Target, a Campylobacter hydrogenase maturation protease: MKKAILCVGNELRGDDAIGIELGKLIEREYSDYKVFYGYDTPEDEVYAIKTYEPDLVLIIDAAVGDDDSLEAEFMQNEAGIAFNTHTLPIHILARFIGEFCPKVLFLALFIKPENFAGIRQGLSNHGEKILKAGFEKFKQLNSILNTKD

Starting binder, a 92-residue minibinder: LEGFNIFYSRDDRSDVSDEDFDIAQAQMKLYREAAENPDLEEALRRARALKAKIERRAARSGPRMRELLEAFAEAVQELIEELERRIRRARQ

Predicted starting complex, target first:
Amino acid sequence: MKKAILCVGNELRGDDAIGIELGKLIEREYSDYKVFYGYDTPEDEVYAIKTYEPDLVLIIDAAVGDDDSLEAEFMQNEAGIAFNTHTLPIHILARFIGEFCPKVLFLALFIKPENFAGIRQGLSNHGEKILKAGFEKFKQLNSILNTKD
Amino acid sequence: LEGFNIFYSRDDRSDVSDEDFDIAQAQMKLYREAAENPDLEEALRRARALKAKIERRAARSGPRMRELLEAFAEAVQELIEELERRIRRARQ
């Protein structure tokens, strides 16, 4: 099973870097995932992902949720997202990826608007908490993918 | 992935050509450029032009590509409405 990760984010906008940071953690700790760094233009990576021919693509991106208690969730759709931190709609990106990849997952990392306003580098304390939550969610996925059925 | 949330999945072969894919990717870039334009009136103008372009292409596309482009056109319509809201707020 070939597994790809598409990380979305902006390292110059505080907690909007969180998807990139999670991608870096996964790449360091897991060798069986091919990580593609889309930054704030993830559509530019789609051709490279297509050439890799993955059986699964995991999109990782920050979002602002309707509920302040949201941390990290594998999404079934965009319900519960107040707005995305990036301009390209993830469901459109996922549909394009879906033309060459049978399964597309979206791990939404829920950040606070005040933590990505303006130009700044580094995650807030809340961003670090969400990064840990996202990594725990990723480890749950990895465990399921490596379980013999 | 039993019991796991899947965001998008497909059961059947795609009939989307490489040419269709390249055009759609270029249109995603135009979306980003419109949405990121700090000149809200220019952004709105570009978003409206993009929606019309996507709709024209959908009308002459096969059923799979048409379905995808219609979803994209709806996303562009949402961008248009958000830009209209921002323009109204900026005028107050």

The binder's N-terminal loop and short strand lie along target F74 and P102–F106. Its first and third helices cover a hydrophobic patch around target L88, I92 and F96, bordered by the charged E43, K50, R95 and E99.

All structures and effects on binding are a prediction model's estimates, presumably reasonable but not measured. Each mutant is compared with the reference, the best design so far, initially the starting binder.

## Mutant 1

What happens with F7W in the binder's strand and E67Y in helix 3?

Result: Predicted binding is reduced. W7 keeps the backbone hydrogen bond to target V104 but loses F7's contacts with target residues including M75, I90 and A94, suggesting that the larger ring fits poorly. Y67 gains a hydrogen bond to target R95, but its separate effect is unknown.

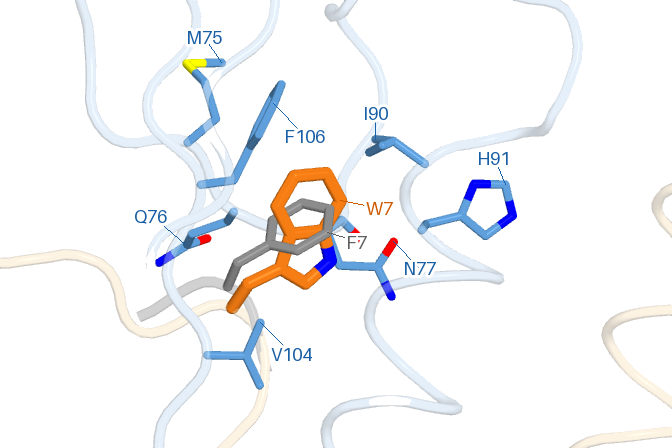
F7W, with the old side chain gray, the new one orange, and target residues including M75, I90 and V104 blue. The close-ups each come from a single predicted structure, whose polar contacts are dashed; some don't hold up in repeat predictions, and the text doesn't count them.

## Mutant 2

How does F7N fare together with E36L in helix 1?

Result: The pair is expected to hurt. Small, polar N7 only grazes target V104, giving up the ring's extensive packing and the backbone hydrogen bond. That is a likely cause, although L36 also loses E36's contact with target T87.

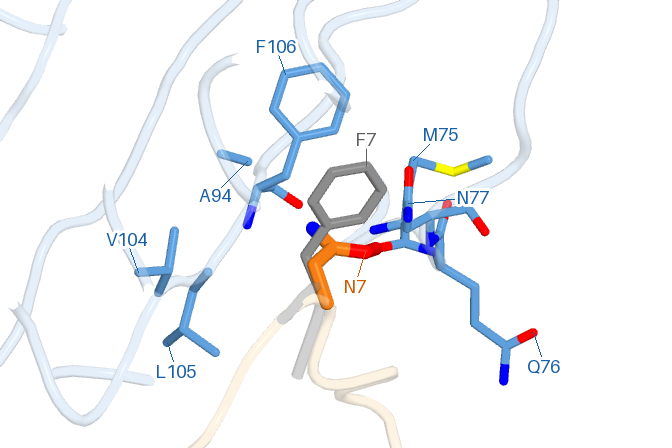
F7N among target residues including M75, A94, V104 and F106.

## Mutant 3

Does removing a charge from helix 1 with D22N matter?

Result: Predicted binding is essentially unchanged, and the reference stays. Neither side chain makes steady contact with the target.

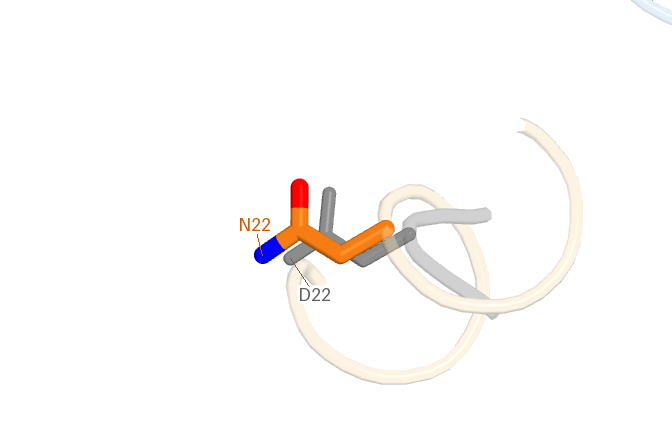
D22N, with no target residue close enough to draw.

## Mutant 4

What does Q25P do in helix 1?

Result: It scores below the reference. Q25 hydrogen-bonds to the backbone of target E43, which P25 hardly reaches. Proline also lacks the amide hydrogen that a helix uses, so it may distort this segment.

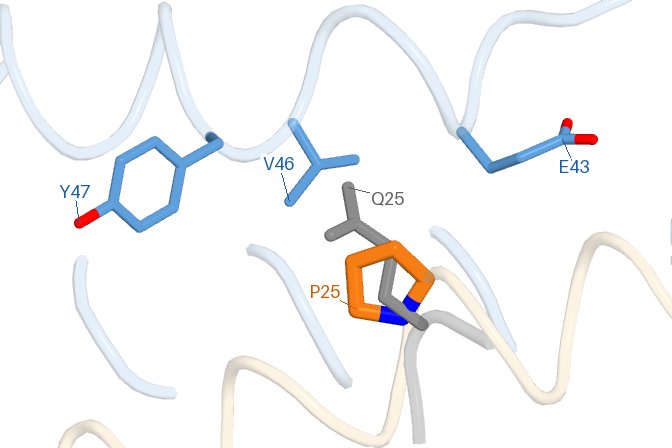
Q25P beside target E43, V46 and Y47.

## Mutant 5

What about a longer side chain in helix 1, A24M?

Result: Predicted binding is improved, and this mutant becomes the reference. A24 touches only target F96, whereas M24 also reaches target E43 and V46. Flexible, hydrophobic methionine probably fills spare room, outweighing losses that include binder D18's salt bridge to target K50 and binder Q25's hydrogen bond to target E43.

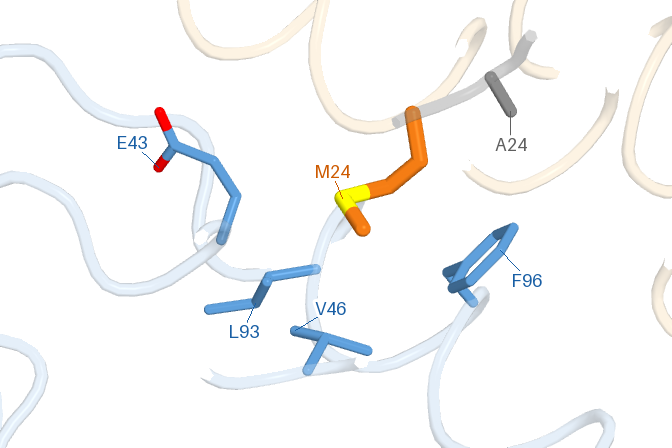
A24M with target E43, V46, L93 and F96.

## Mutant 6

How do M28F in helix 1 and L68Q in helix 3 fare?

Result: Predicted binding is weaker. F28 touches the same target residues as M28, including L88, I92 and L93. Q68 trades leucine's contact with target F96 for hydrogen bonds to target R95 and E99. Either the rigid ring or the lost hydrophobic contact could be responsible.

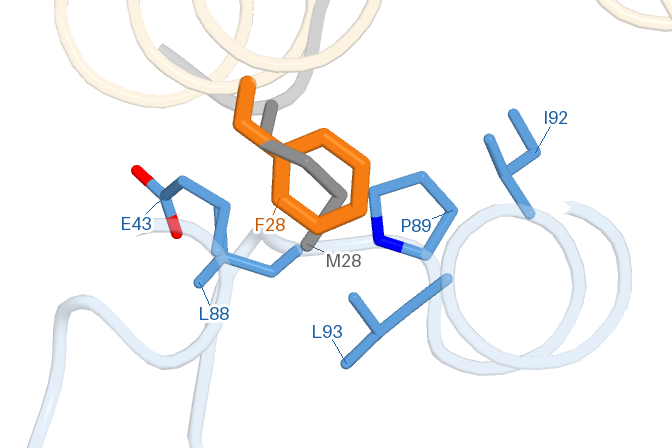
M28F with target E43, L88, P89, I92 and L93.

## Mutant 7

Does K29R in helix 1 make a difference?

Result: It scores level with the reference and is not kept. Both positive side chains only brush target E43.

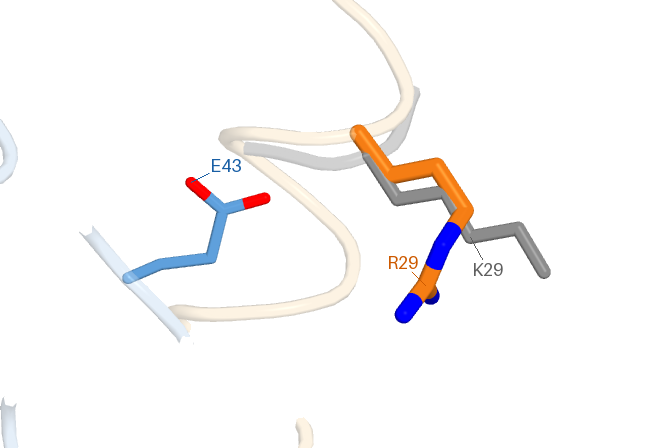
K29R near target E43.

## Mutant 8

What follows from shortening a helix 1 side chain with Q25S?

Result: Predicted binding is about the same, so Q25 stays. In this reference Q25 rests against target E43 without a hydrogen bond, and serine gives up most of that contact. This tolerance suggests that proline's earlier cost may lie in its backbone effects.

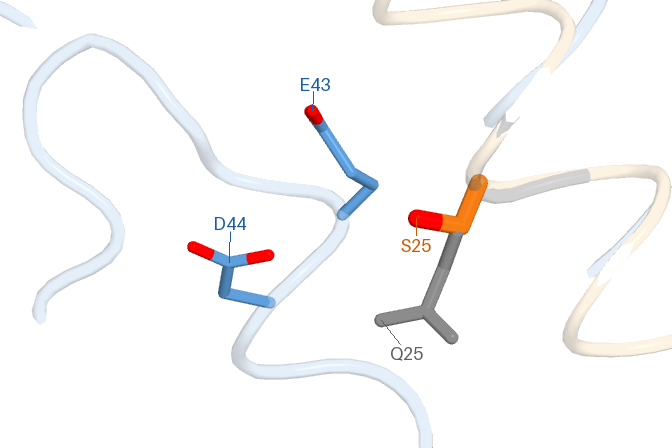
Q25S beside target E43 and D44.

## Mutant 9

How does R32K, exchanging positive residues in helix 1, compare?

Result: It is expected to make little difference, and R32 stays. Lysine loses arginine's packing against target T41 and L88 but keeps the salt bridge to target E43 and the hydrogen bond to target D40's backbone. Those polar links appear to matter more.

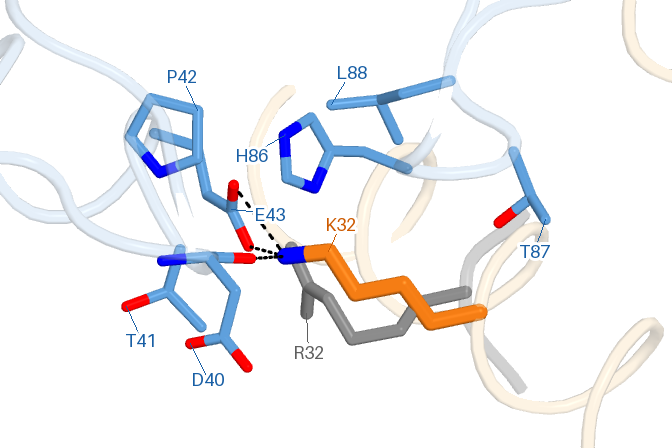
R32K with target residues including D40, T41, E43 and L88.

## Mutant 10

What does L1E do at the binder's N-terminus?

Result: Predicted binding hardly moves, and the reference stands. Leucine's contacts with target K103, L105 and L145 give way to a salt bridge with target K148, which binder E2 also engages. The trade may be even, or the terminus may contribute little.

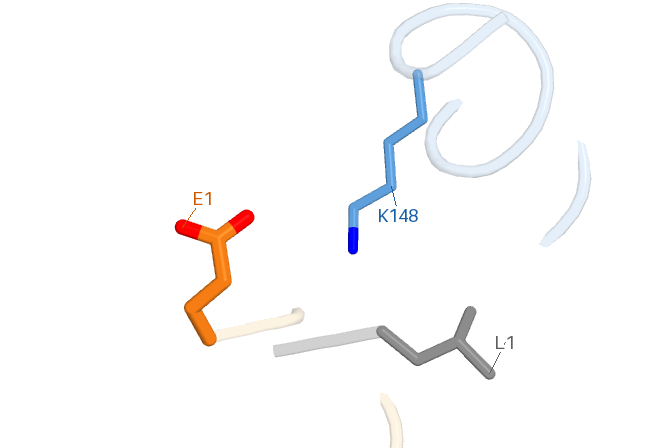
L1E near target K148, with the old binder laid onto the new pose.

## Mutant 11

What happens with S9N in the strand and M28L in helix 1?

Result: This mutant scores below the reference. N9 loses serine's hydrogen bond to the backbone of target P102. L28 still touches target E43 and L88 and gains F96, but loses P89, I92 and L93. Either mutation could account for the drop.

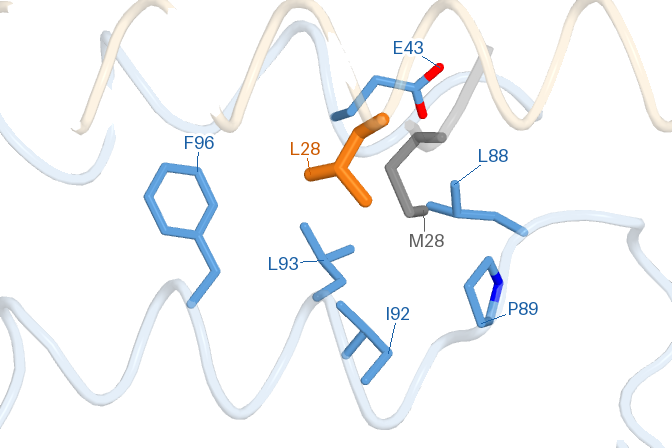
M28L with target E43, L88, P89, I92, L93 and F96.

## Mutant 12

How does the N-terminal loop respond to L1P and E2P?

Result: Predicted binding is roughly unchanged, and neither is kept. P1 loses leucine's contacts, while position 2 goes from skimming target K148 to skimming I144. This supports a minor role for the binder's tip.

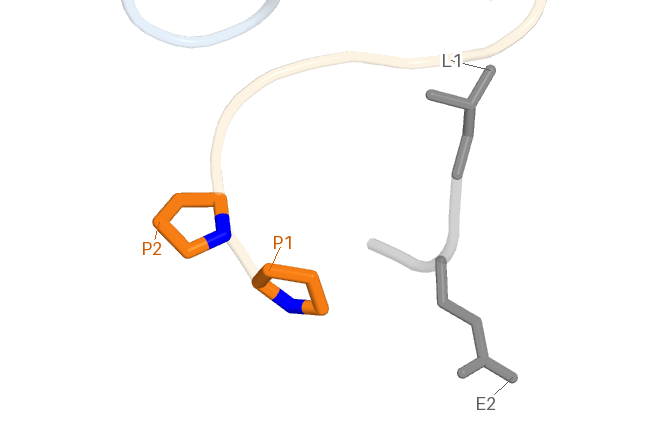
L1P and E2P, with the old binder laid onto the new pose and no target residue close enough to draw.

## Mutant 13

What if M28L is paired with S14G, in the loop before helix 1?

Result: Predicted binding is stronger, and both mutations join A24M in the reference. Here L28 retains methionine's contacts with target E43, L88, P89, I92 and L93. G14 loses serine's side-chain hydrogen bond to target E99 but keeps the backbone one. Nearby, binder R13 gains a hydrogen bond to target P54's backbone, and binder D15 a salt bridge to target K50.

Glycine may let the loop settle more favorably, though neither mutation is tested alone. Since leucine is acceptable here, S9N becomes the likelier liability in mutant 11.

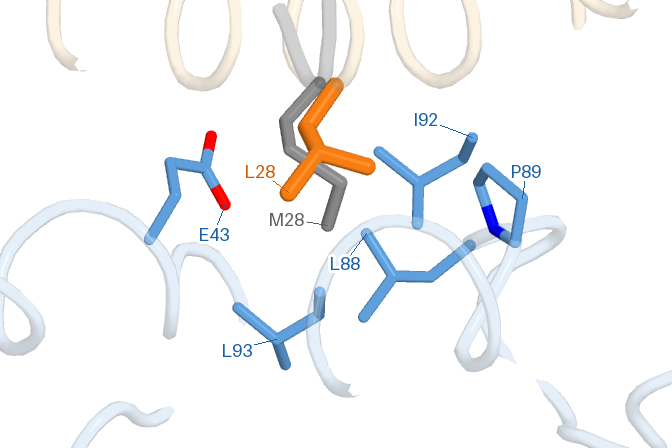
M28L with target E43, L88, P89, I92 and L93.

## Mutant 14

What is the effect of F4A in the N-terminal loop with A35V in helix 1?

Result: The combination is expected to hurt. F4 nestles against target F74, Q140, L141 and I144, and alanine loses all of this. Uncovering that largely hydrophobic surface is the probable cost, although V35 also makes less contact with target T87 than A35 does.

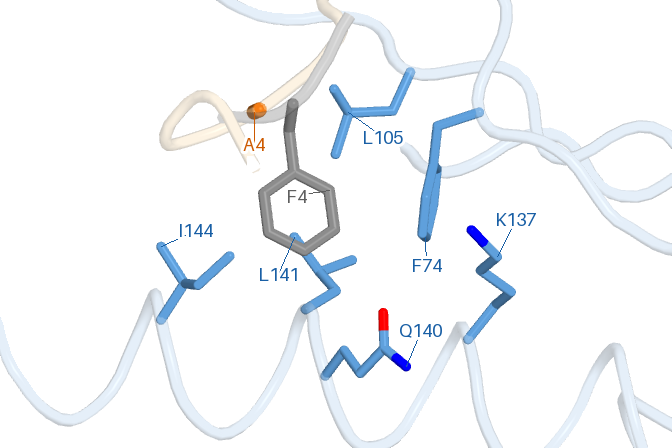
F4A with target residues including F74, Q140, L141 and I144.

## Mutant 15

How do R10F, just after the strand, and R32L in helix 1 fare?

Result: Predicted binding is greatly reduced. F10 keeps the backbone hydrogen bond to target P102 but replaces the salt bridge to target E99 with packing. L32 touches target T87 and loses arginine's links to target D40, T41 and E43. Removing positive partners from these acidic sites plausibly explains the drop, though each mutation's share is unknown.

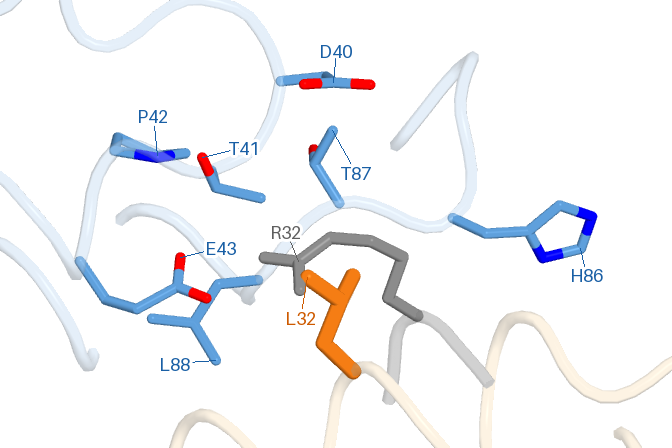
R32L with target residues including D40, T41, E43 and T87.

## What the predictions favor

The best design is mutant 13, carrying S14G, A24M and M28L: LEGFNIFYSRDDRGDVSDEDFDIMQAQLKLYREAAENPDLEEALRRARALKAKIERRAARSGPRMRELLEAFAEAVQELIEELERRIRRARQ

It scores far above the starting binder, and its interface is predicted with confidence.

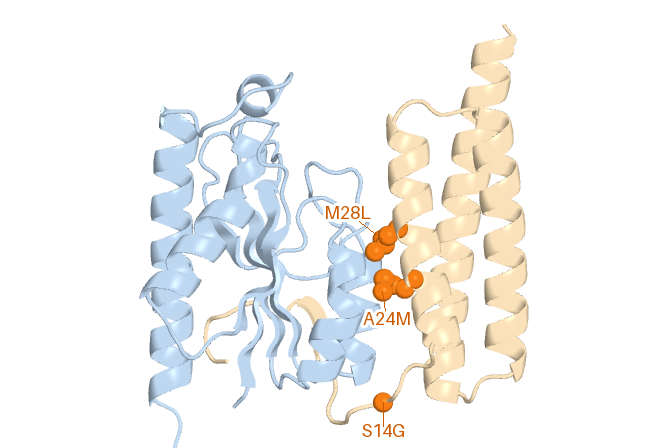
The final complex, with the target pale blue, the binder pale orange and side chains that differ from the start as orange spheres.

The predictions favor a binder strand paired with target V104, with phenylalanine at binder positions 4 and 7 covering hydrophobic surfaces and serine at 9 hydrogen-bonding to target P102. In helix 1, they favor a long hydrophobic side chain at 24, reaching target V46 and F96, and leucine or methionine at 28. Around this core they favor positive residues at 10 and 32, facing target E99 and E43, and glycine at 14 alongside leucine at 28. Only A24M is shown to improve predicted binding by itself; most other preferences are inferred from paired mutations.

Binder positions 1, 2, 22 and 29 tolerate the substitutions tried, and 25 accepts serine. The predictions argue against proline at 25 and, less directly, against tryptophan or asparagine at 7, alanine at 4, asparagine at 9, the M28F and L68Q pair, and especially replacing both R10 and R32 with hydrophobic residues.